The surface we are looking at belongs to a bacterial PilZ domain-containing protein. It is a stretch of beta strands with neighbouring loops, where hydrophobic side chains lie among polar and charged ones. Our binder is a nanobody of 119 residues. Every structure and binding outcome here comes from a model, and none has been measured.

The target sequence: MDKKRIAKRITAGYKAEITYEGITYHGVVENLSETGASITLVIQEKERDFIPGKALKLKFEIQPGETLDLNCTIKWSTKLPPHGLINGIGVVIIDPPWKESSNFL

The starting nanobody: QVQLVESGGGLVQAGGSLRLSCTASGRTEDLSAMAWFRQAPGKEREFLATVFIFSDMEYYMDSVKGRFTISRDKGKNTVYLQMDSLKPEDTAVYYCTAFRFTDRPIYYWGQGTQVTVSS

The two are predicted to dock like this:
């Protein structure tokens, strides 16, 4: 059986702050589960790479008044050709643990 | 197995406007974003703008920011590019794209629609 990646994932468009190596970016959480997320962001600077294994902080409102602030490890990253400015990032959520509520779906 | 069909291209005078449409069909449920590119004769294909399907977040290249607007009709799997204040240098074939966001991204391309801006 695969990791909790098979567990229920919500497809959502949470506007998020992503902090990586001391720089904060604005992006979108596209998919979210208790153990992972996929993120899309646009980088104005073409030389920035998001390297698997590195830490990443992810902060967004999952509902009004409720903010998740998650420490993550990058699992994969992809630059979308041909421009390379849109970056897709898959992360594993390290801490704090959080639980999806059916009321959020 | 997504098909994209662009429309709305044509001839327009400088300073004018056009609205391009792109409709996605097939297995569209996992698309992450739709975007517009263009290619002028003898030039590389240029990214213009994208909209992310679930967030409705929009991004624009500086070259078109303020003149072009991307939008979508959620009920029809249709994305639009409103192009205002057109210039002769906007003459190009305009392509719609759609992609799935995964560790192995998949891209779908339309056939393109010609936009010609006369001076």
């Amino acid at each position: 059986m695969d990791k909790k990646r098979i567990a229920k994932r919500i497809t959502a468009g949470y506007k998020a702050e992503i902090t990586y190596e001391g720089i904060t970016y604005h992006g979108v959480v596209e998919n979210l589960s208790e153990t992972g997320a996929s993120i899309t962001l646009v980088i104005q600077e073409k030389e920035r790479d998001f390297i698997p294994g590195k830490a990443l902080k992810l902060k967004f409102e999952i509902q009004p008044g409720e903010t998740l602030d998650l420490n993550c490890t990058i699992k994969w990253s992809t630059k979308l050709p041909p421009h390379g400015l849109i970056n897709g990032i898959g992360v594993v959520i390290i801490d704090p643990p959080w639980k999806e509520s059916s009321n959020f779906l | 197995q997504v098909q994209l069909v662009e429309s709305g291209g044509g001839l327009v005078q400088a300073g004018g406007s056009l609205r391009l449409s792109c409709t996605a069909s097939g297995r569209t449920e996992d698309l992450s974003a739709m975007a517009w590119f263009r290619q002028a004769p003898g030039k590389e294909r240029e990214f213009l703008a994208t909209v992310f399907i679930f967030s409705d977040m929009e991004y624009y290249m500086d070259s078109v920011k303020g003149r072009f607007t991307i939008s979508r009709d959620k009920g029809k799997n249709t994305v639009y590019l409103q192009m205002d204040s057109l210039k002769p240098e906007d003459t190009a074939v305009y392509y719609c794209t759609a992609f799935r966001f995964t560790d192995r991204p998949i891209y779908y391309w339309g056939q393109g629609t010609q936009v010609t801006v006369s001076s």

Numbering runs sequentially along each chain, without an antibody scheme. Mutations are always in the nanobody, and each variant is compared with the reference, the best design so far.

## S55L and P105A

We begin with S55L in CDR2 and P105A in CDR3. The starting design has no dependable pose, so we cannot say what the old residues touch. The change is predicted to help binding, and this becomes the reference. L55 rests on target V28, while A105 only grazes target T78. Leucine plausibly supplies a hydrophobic foothold, though removing the proline may also contribute.

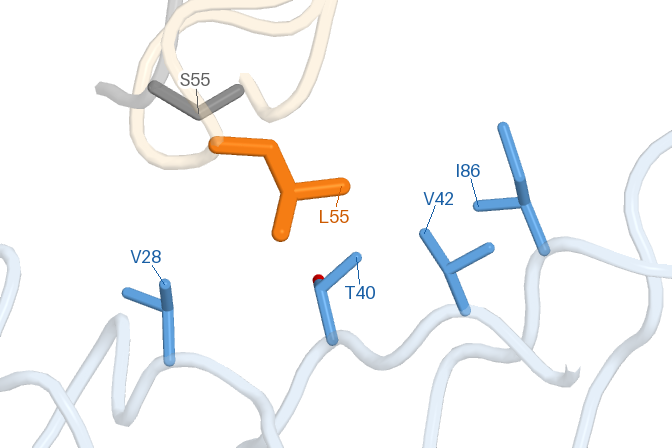
S55L near target V28, T40, V42 and I86, with the old binder overlaid on the new pose, the old side chain gray, the new one orange and target residues blue. In every panel, a dashed line is a polar contact in that particular model; the discussion ignores those that don't recur across predictions.

## F52P and D103L

F52P replaces a CDR2 residue with no consistent target contact, and D103L a CDR3 residue lying against target W76. The model reports impaired binding, and we keep the reference. The pose becomes uncertain. Proline may distort CDR2, or leucine may suit position 103 poorly.

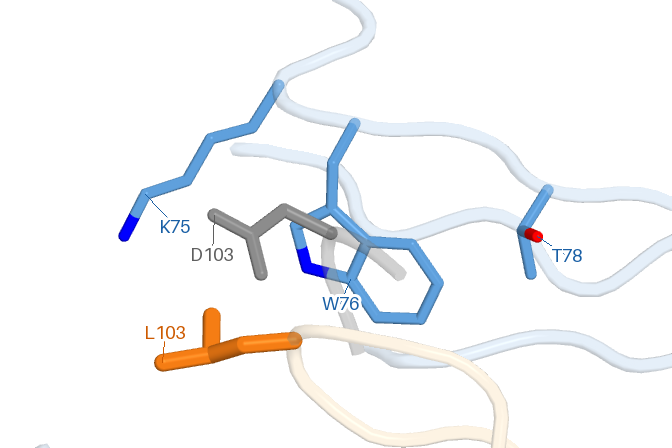
D103L with target K75, W76 and T78.

## F101L and R104G

Both mutations are in CDR3. F101 spreads over target T40, W76, T78, L80, I86, N87 and G88, while R104 brushes target T78. In this variant the modelled hold is stronger, so both are carried forward.

The pose shifts. L101 packs against target E30, W76 and G88 and makes a backbone hydrogen bond to target N31, while G104 skims target W76. Binder F37 and F47 reach target P81, binder L55 reaches target G27, and binder D103 leaves target W76. Smaller side chains may let the loop settle differently, but neither mutation can take sole credit.

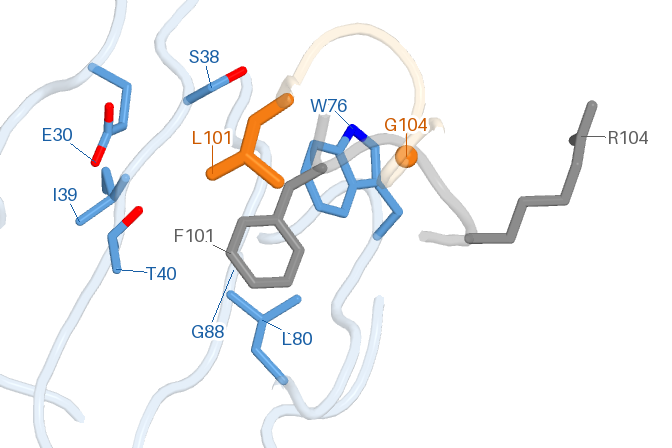
F101L and R104G with target E30, S38, I39, T40, W76, L80 and G88.

## Y59L

In CDR2, Y59 leans on target P82 and I86. With Y59L, the variant is expected to keep about the same affinity, and the reference stays. Leucine touches both residues too, suggesting that the aromatic ring is dispensable. Elsewhere, binder F37 leaves target P81, and binder T102 loses its backbone hydrogen bond to target W76.

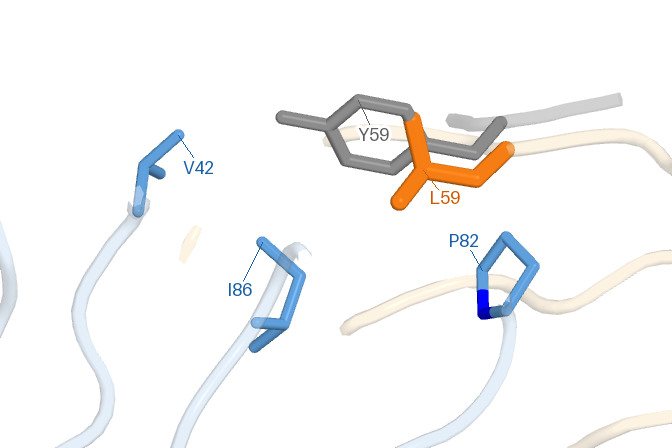
Y59L with target V42, P82 and I86.

## Y59H

Y59H puts a smaller, polar ring in place of the tyrosine that meets target P82 and I86. The change is about neutral for predicted binding and is not kept. Histidine retains only target P82, while binder F37 and L101 lose target P81 and G88, respectively. Position 59 seems tolerant.

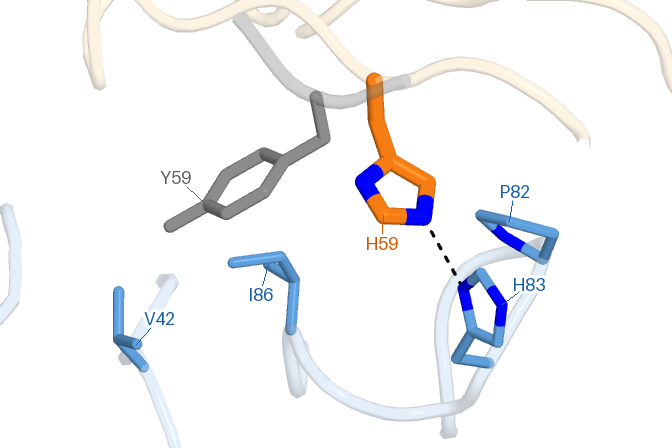
Y59H with target V42, P82, H83 and I86.

## S32H and T102H

S32H alters a CDR1 serine hydrogen-bonded to target E30, and T102H alters the CDR3 threonine with a backbone hydrogen bond to target W76. The model gives severely impaired binding, so we discard the pair. No reliable pose remains. Either histidine could be too bulky for such a close approach.

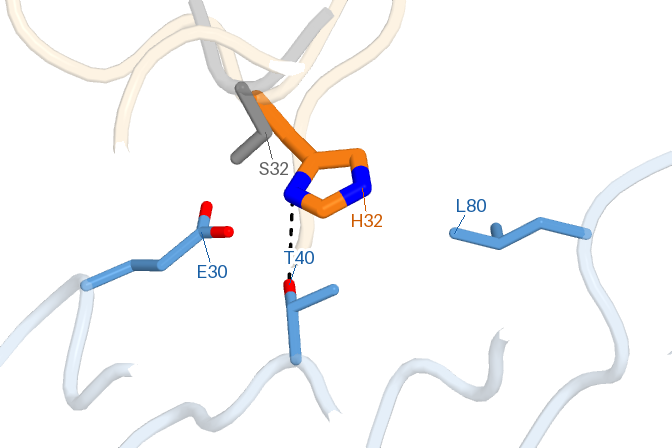
S32H with target E30, T40 and L80.

## D103R and A105V

In CDR3, D103 now forms a salt bridge with target K75, and A105 lightly touches target T78 and L80. With D103R and A105V, the computed hold is essentially unchanged, and the reference stands.

R103 puts a positive charge beside that lysine, while V105 packs more fully on target T78 and L80. Binder F37 loses target P81, and binder L101 its bond to target N31. Better packing may offset repulsion, or the salt bridge may simply matter little.

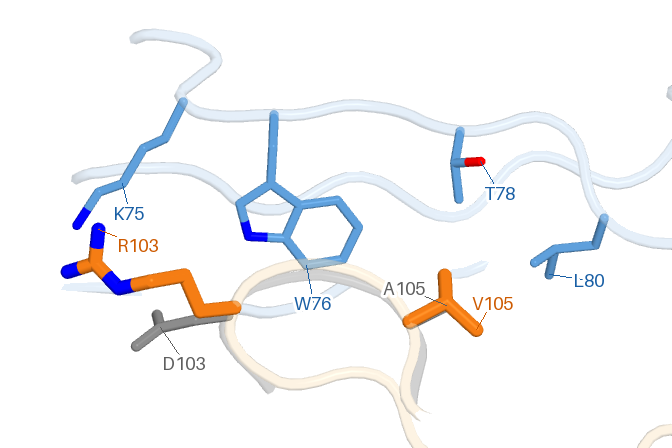
D103R and A105V with target K75, W76, T78 and L80.

## E29N and F99R

E29N changes a CDR1 residue that just reaches target T11, and F99R a CDR3 residue packed against target L80. The variant is predicted to lose much affinity and is set aside. The model cannot place it with confidence. A charged arginine against leucine is the likelier problem, although E29N is not tested alone.

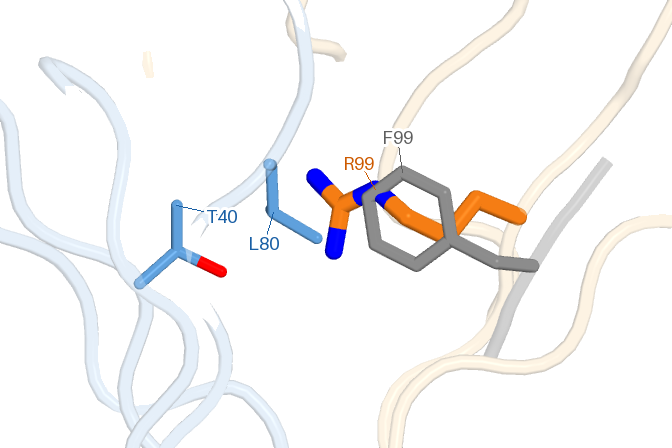
F99R with target T40 and L80.

## F54E and A105P

F54E replaces the CDR2 ring covering target T11, A12, G13 and E30. A105P restores the starting proline where alanine grazes target T78 and L80. The change badly hurts predicted binding and is dropped. There is no settled pose. Glutamate may be repelled by target E30, and proline may constrain CDR3.

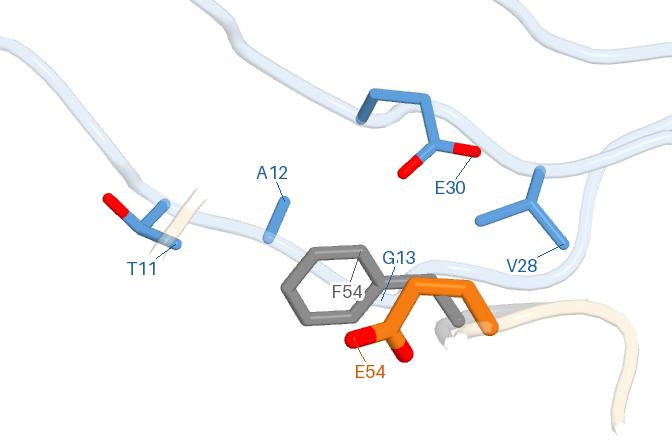
F54E with target T11, A12, G13, V28 and E30.

## L55F and L101Y

L55F and L101Y turn two leucines into aromatics. L55 contacts target G27, V28, T40 and I86, while L101 contacts target E30, W76 and G88 and bonds to target N31. Modelled binding is greatly impaired, and the leucines stay. The variant has no trustworthy pose, perhaps because one or both rings crowd this arrangement.

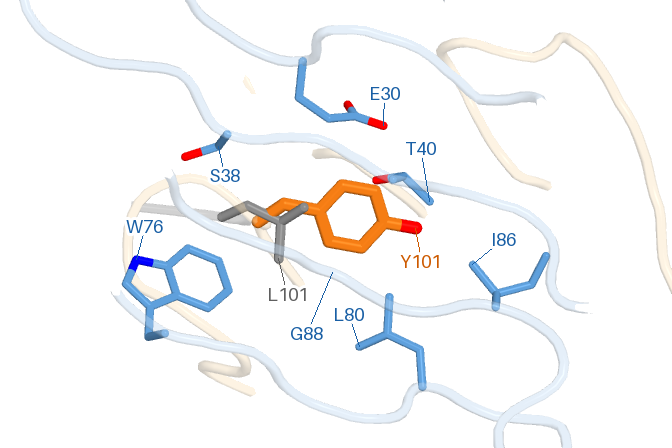
L101Y overlaid on the earlier pose, with target E30, S38, T40, W76, L80, I86 and G88.

## S32A

S32A removes the CDR1 hydroxyl that hydrogen-bonds to target E30. The predicted hold is stronger, and we have a new reference. Alanine makes only slight contact with that glutamate, and binder L101 loses target G88. The contacts do not explain the gain, but they suggest that this hydrogen bond is unnecessary.

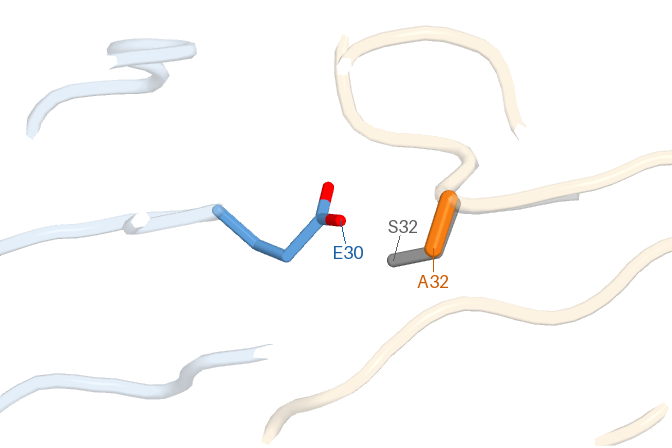
S32A with target E30.

## T102L and G104L

T102L and G104L put leucines into CDR3, where T102 bonds through the backbone to target W76 and G104 skims it. The variant is expected to lose a great deal of affinity, and we leave it behind.

The pose moves. L102 finds no stable contact, and L104 sits on target L80. Binder F47 trades target P81 for H83 and L85, binder F52 trades target L80 for V42, and binder D30 leaves target T11. The new hydrophobic contacts apparently cannot replace the old arrangement.

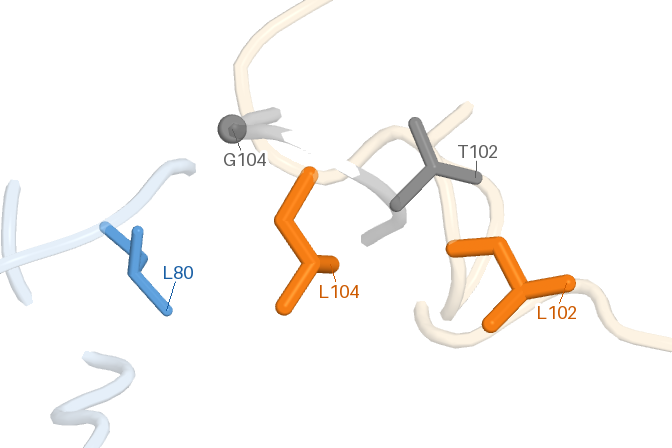
T102L and G104L near target L80, with the old binder overlaid on the new pose.

## T102S and G104K

T102S and G104K place polar residues at the same two positions beside target W76. The change sharply hurts computed binding, so the reference holds. No convincing pose emerges. The loop may depend on threonine's branched shape, glycine's flexibility, or both.

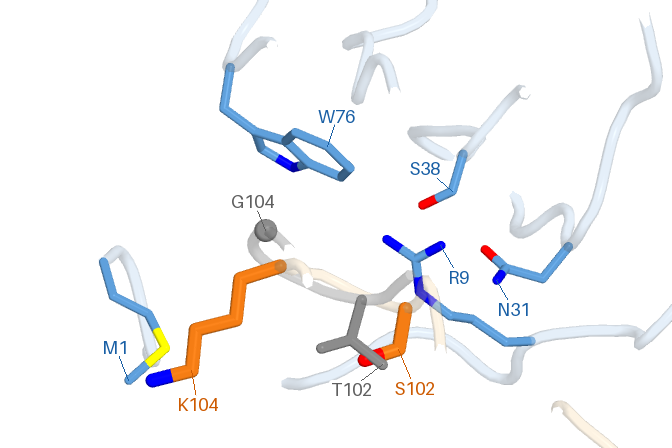
T102S and G104K overlaid on the earlier pose, with target M1, R9, N31, S38 and W76.

## F54A and T102D

F54A removes the ring lying on target T11, G13 and E30, and T102D replaces the threonine bonded to target W76. The model shows impaired binding, and neither is kept. A54 now touches target V28 instead, D102 merely brushes target S38 and W76, and binder L101 gains target S38. Losing the ring's coverage, the backbone bond or both could account for this.

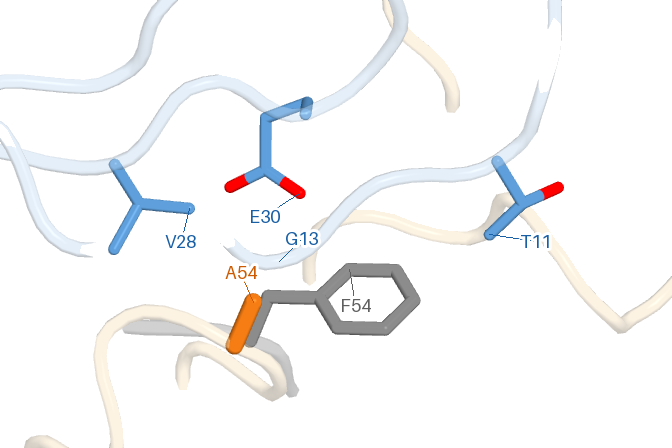
F54A with target T11, G13, V28 and E30.

## L31F and F52V

L31F changes a CDR1 residue without a lasting target contact. F52V shrinks a CDR2 residue that now spans target L80 and I86. The modelled hold is far weaker, and the reference remains.

F31 still finds no partner, and V52 reaches only target I86. Binder L101 regains target G88, but binder F54 loses target T11 and E30, and binder T102 its bond to target W76. Valine may be too short, though F31 could also disturb the loops.

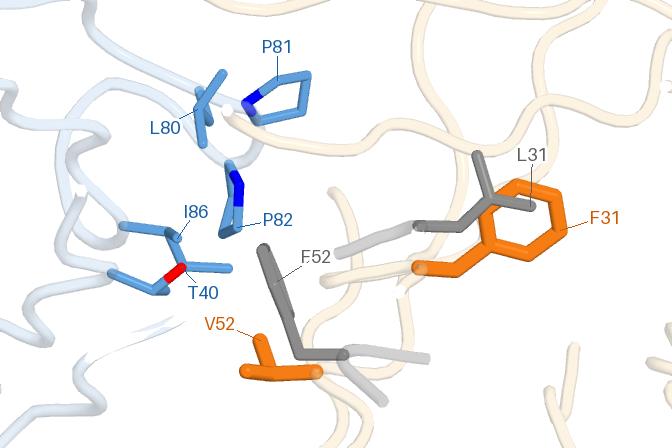
L31F and F52V with target T40, L80, P81, P82 and I86.

## Y59L and L101T

Y59 currently touches target P82, L85 and I86, while L101 packs against target W76 and bonds to target N31. With Y59L and L101T, the variant is predicted to lose much of its affinity and is not adopted. Its pose is unresolved. Since Y59L was neutral in an earlier reference, suspicion falls on threonine, probably too short and polar beside the tryptophan.

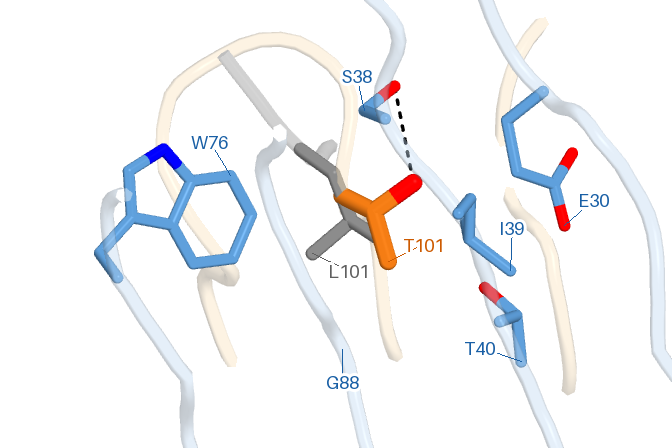
L101T with target E30, S38, I39, T40, W76 and G88.

## F99L

F99L changes the CDR3 ring resting on target L80. The change helps predicted binding and enters the reference. Leucine keeps the same partner, while binder Y59 loses target L85. A smaller hydrophobic side chain may fit more comfortably, though the contacts alone do not show why.

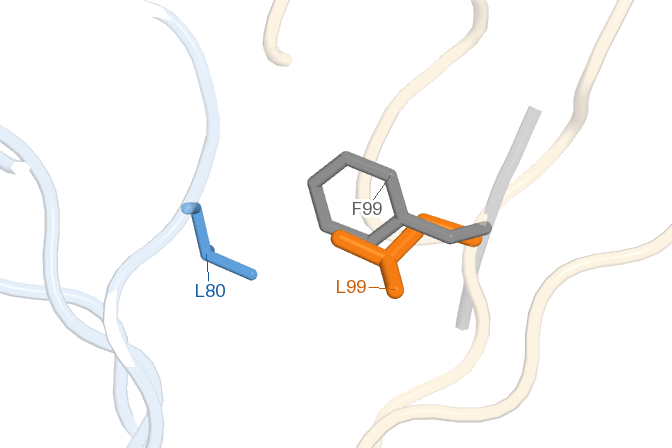
F99L with target L80.

## F52I and T102D

F52I replaces the ring spanning target L80 and I86, and T102D the threonine bonded to target W76. Computed binding is heavily impaired, and we retain the reference. I52 keeps only target I86, and D102 makes its backbone bond to target S38 instead. Binder L101 gains target G88, while binder F54 and L55 lose target E30 and I86, respectively. As with valine, the lost reach to target L80 may matter, but T102D shares the suspicion.

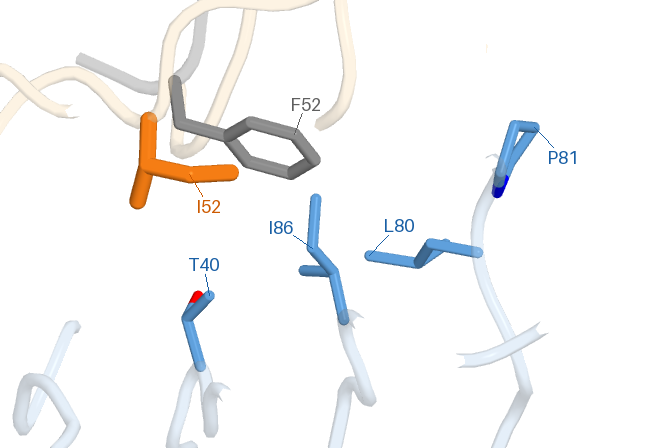
F52I with target T40, L80, P81 and I86.

## What this target wants

The best design carries S32A, S55L, F99L, F101L, R104G and P105A. It is predicted to bind far better than the start, with moderate confidence in the interface.

Its sequence: QVQLVESGGGLVQAGGSLRLSCTASGRTEDLAAMAWFRQAPGKEREFLATVFIFLDMEYYMDSVKGRFTISRDKGKNTVYLQMDSLKPEDTAVYYCTALRLTDGAIYYWGQGTQVTVSS

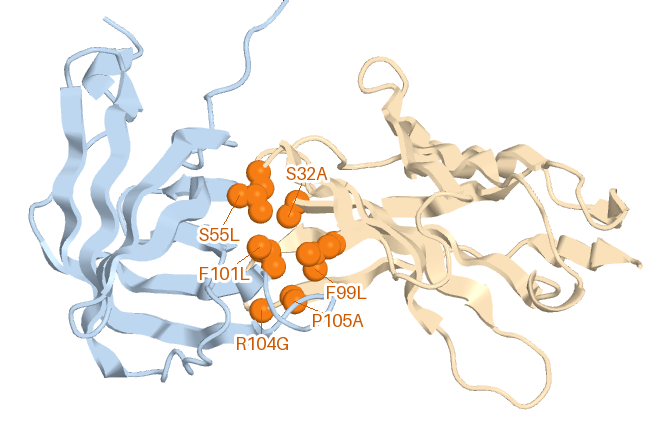
The whole final complex, with the target pale blue, the binder pale orange and the side chains that differ from the start as orange spheres.

The predictions favor hydrophobic coverage by CDR2: phenylalanine at 52 across target L80 and I86, phenylalanine at 54 over target T11, G13, V28 and E30, and leucine at 55 on target G27, V28 and I86. Binder Y59 meets target P82 and I86 but tolerates leucine or histidine. From the framework, binder F47 covers target P81 and P82, and binder M61 touches target H83.

In CDR3, they favor leucine at 99 against target L80, and leucine at 101 against target W76 with backbone bonds to target N31 and S38. Threonine at 102 bonds to target W76, and glycine is favored at 104. Binder D103 pairs with target K75, although that salt bridge appears negotiable. In CDR1, alanine at 32 suits the spot beside target E30.

The predictions argue against shrinking the binder's rings at 52 and 54, putting charge at 54 or 99, adding bulk at 32, 55, 101 or 104, and replacing L101 with threonine or T102 with any residue tried. Those warnings come from paired mutations, so each individual position remains less certain than the overall pattern.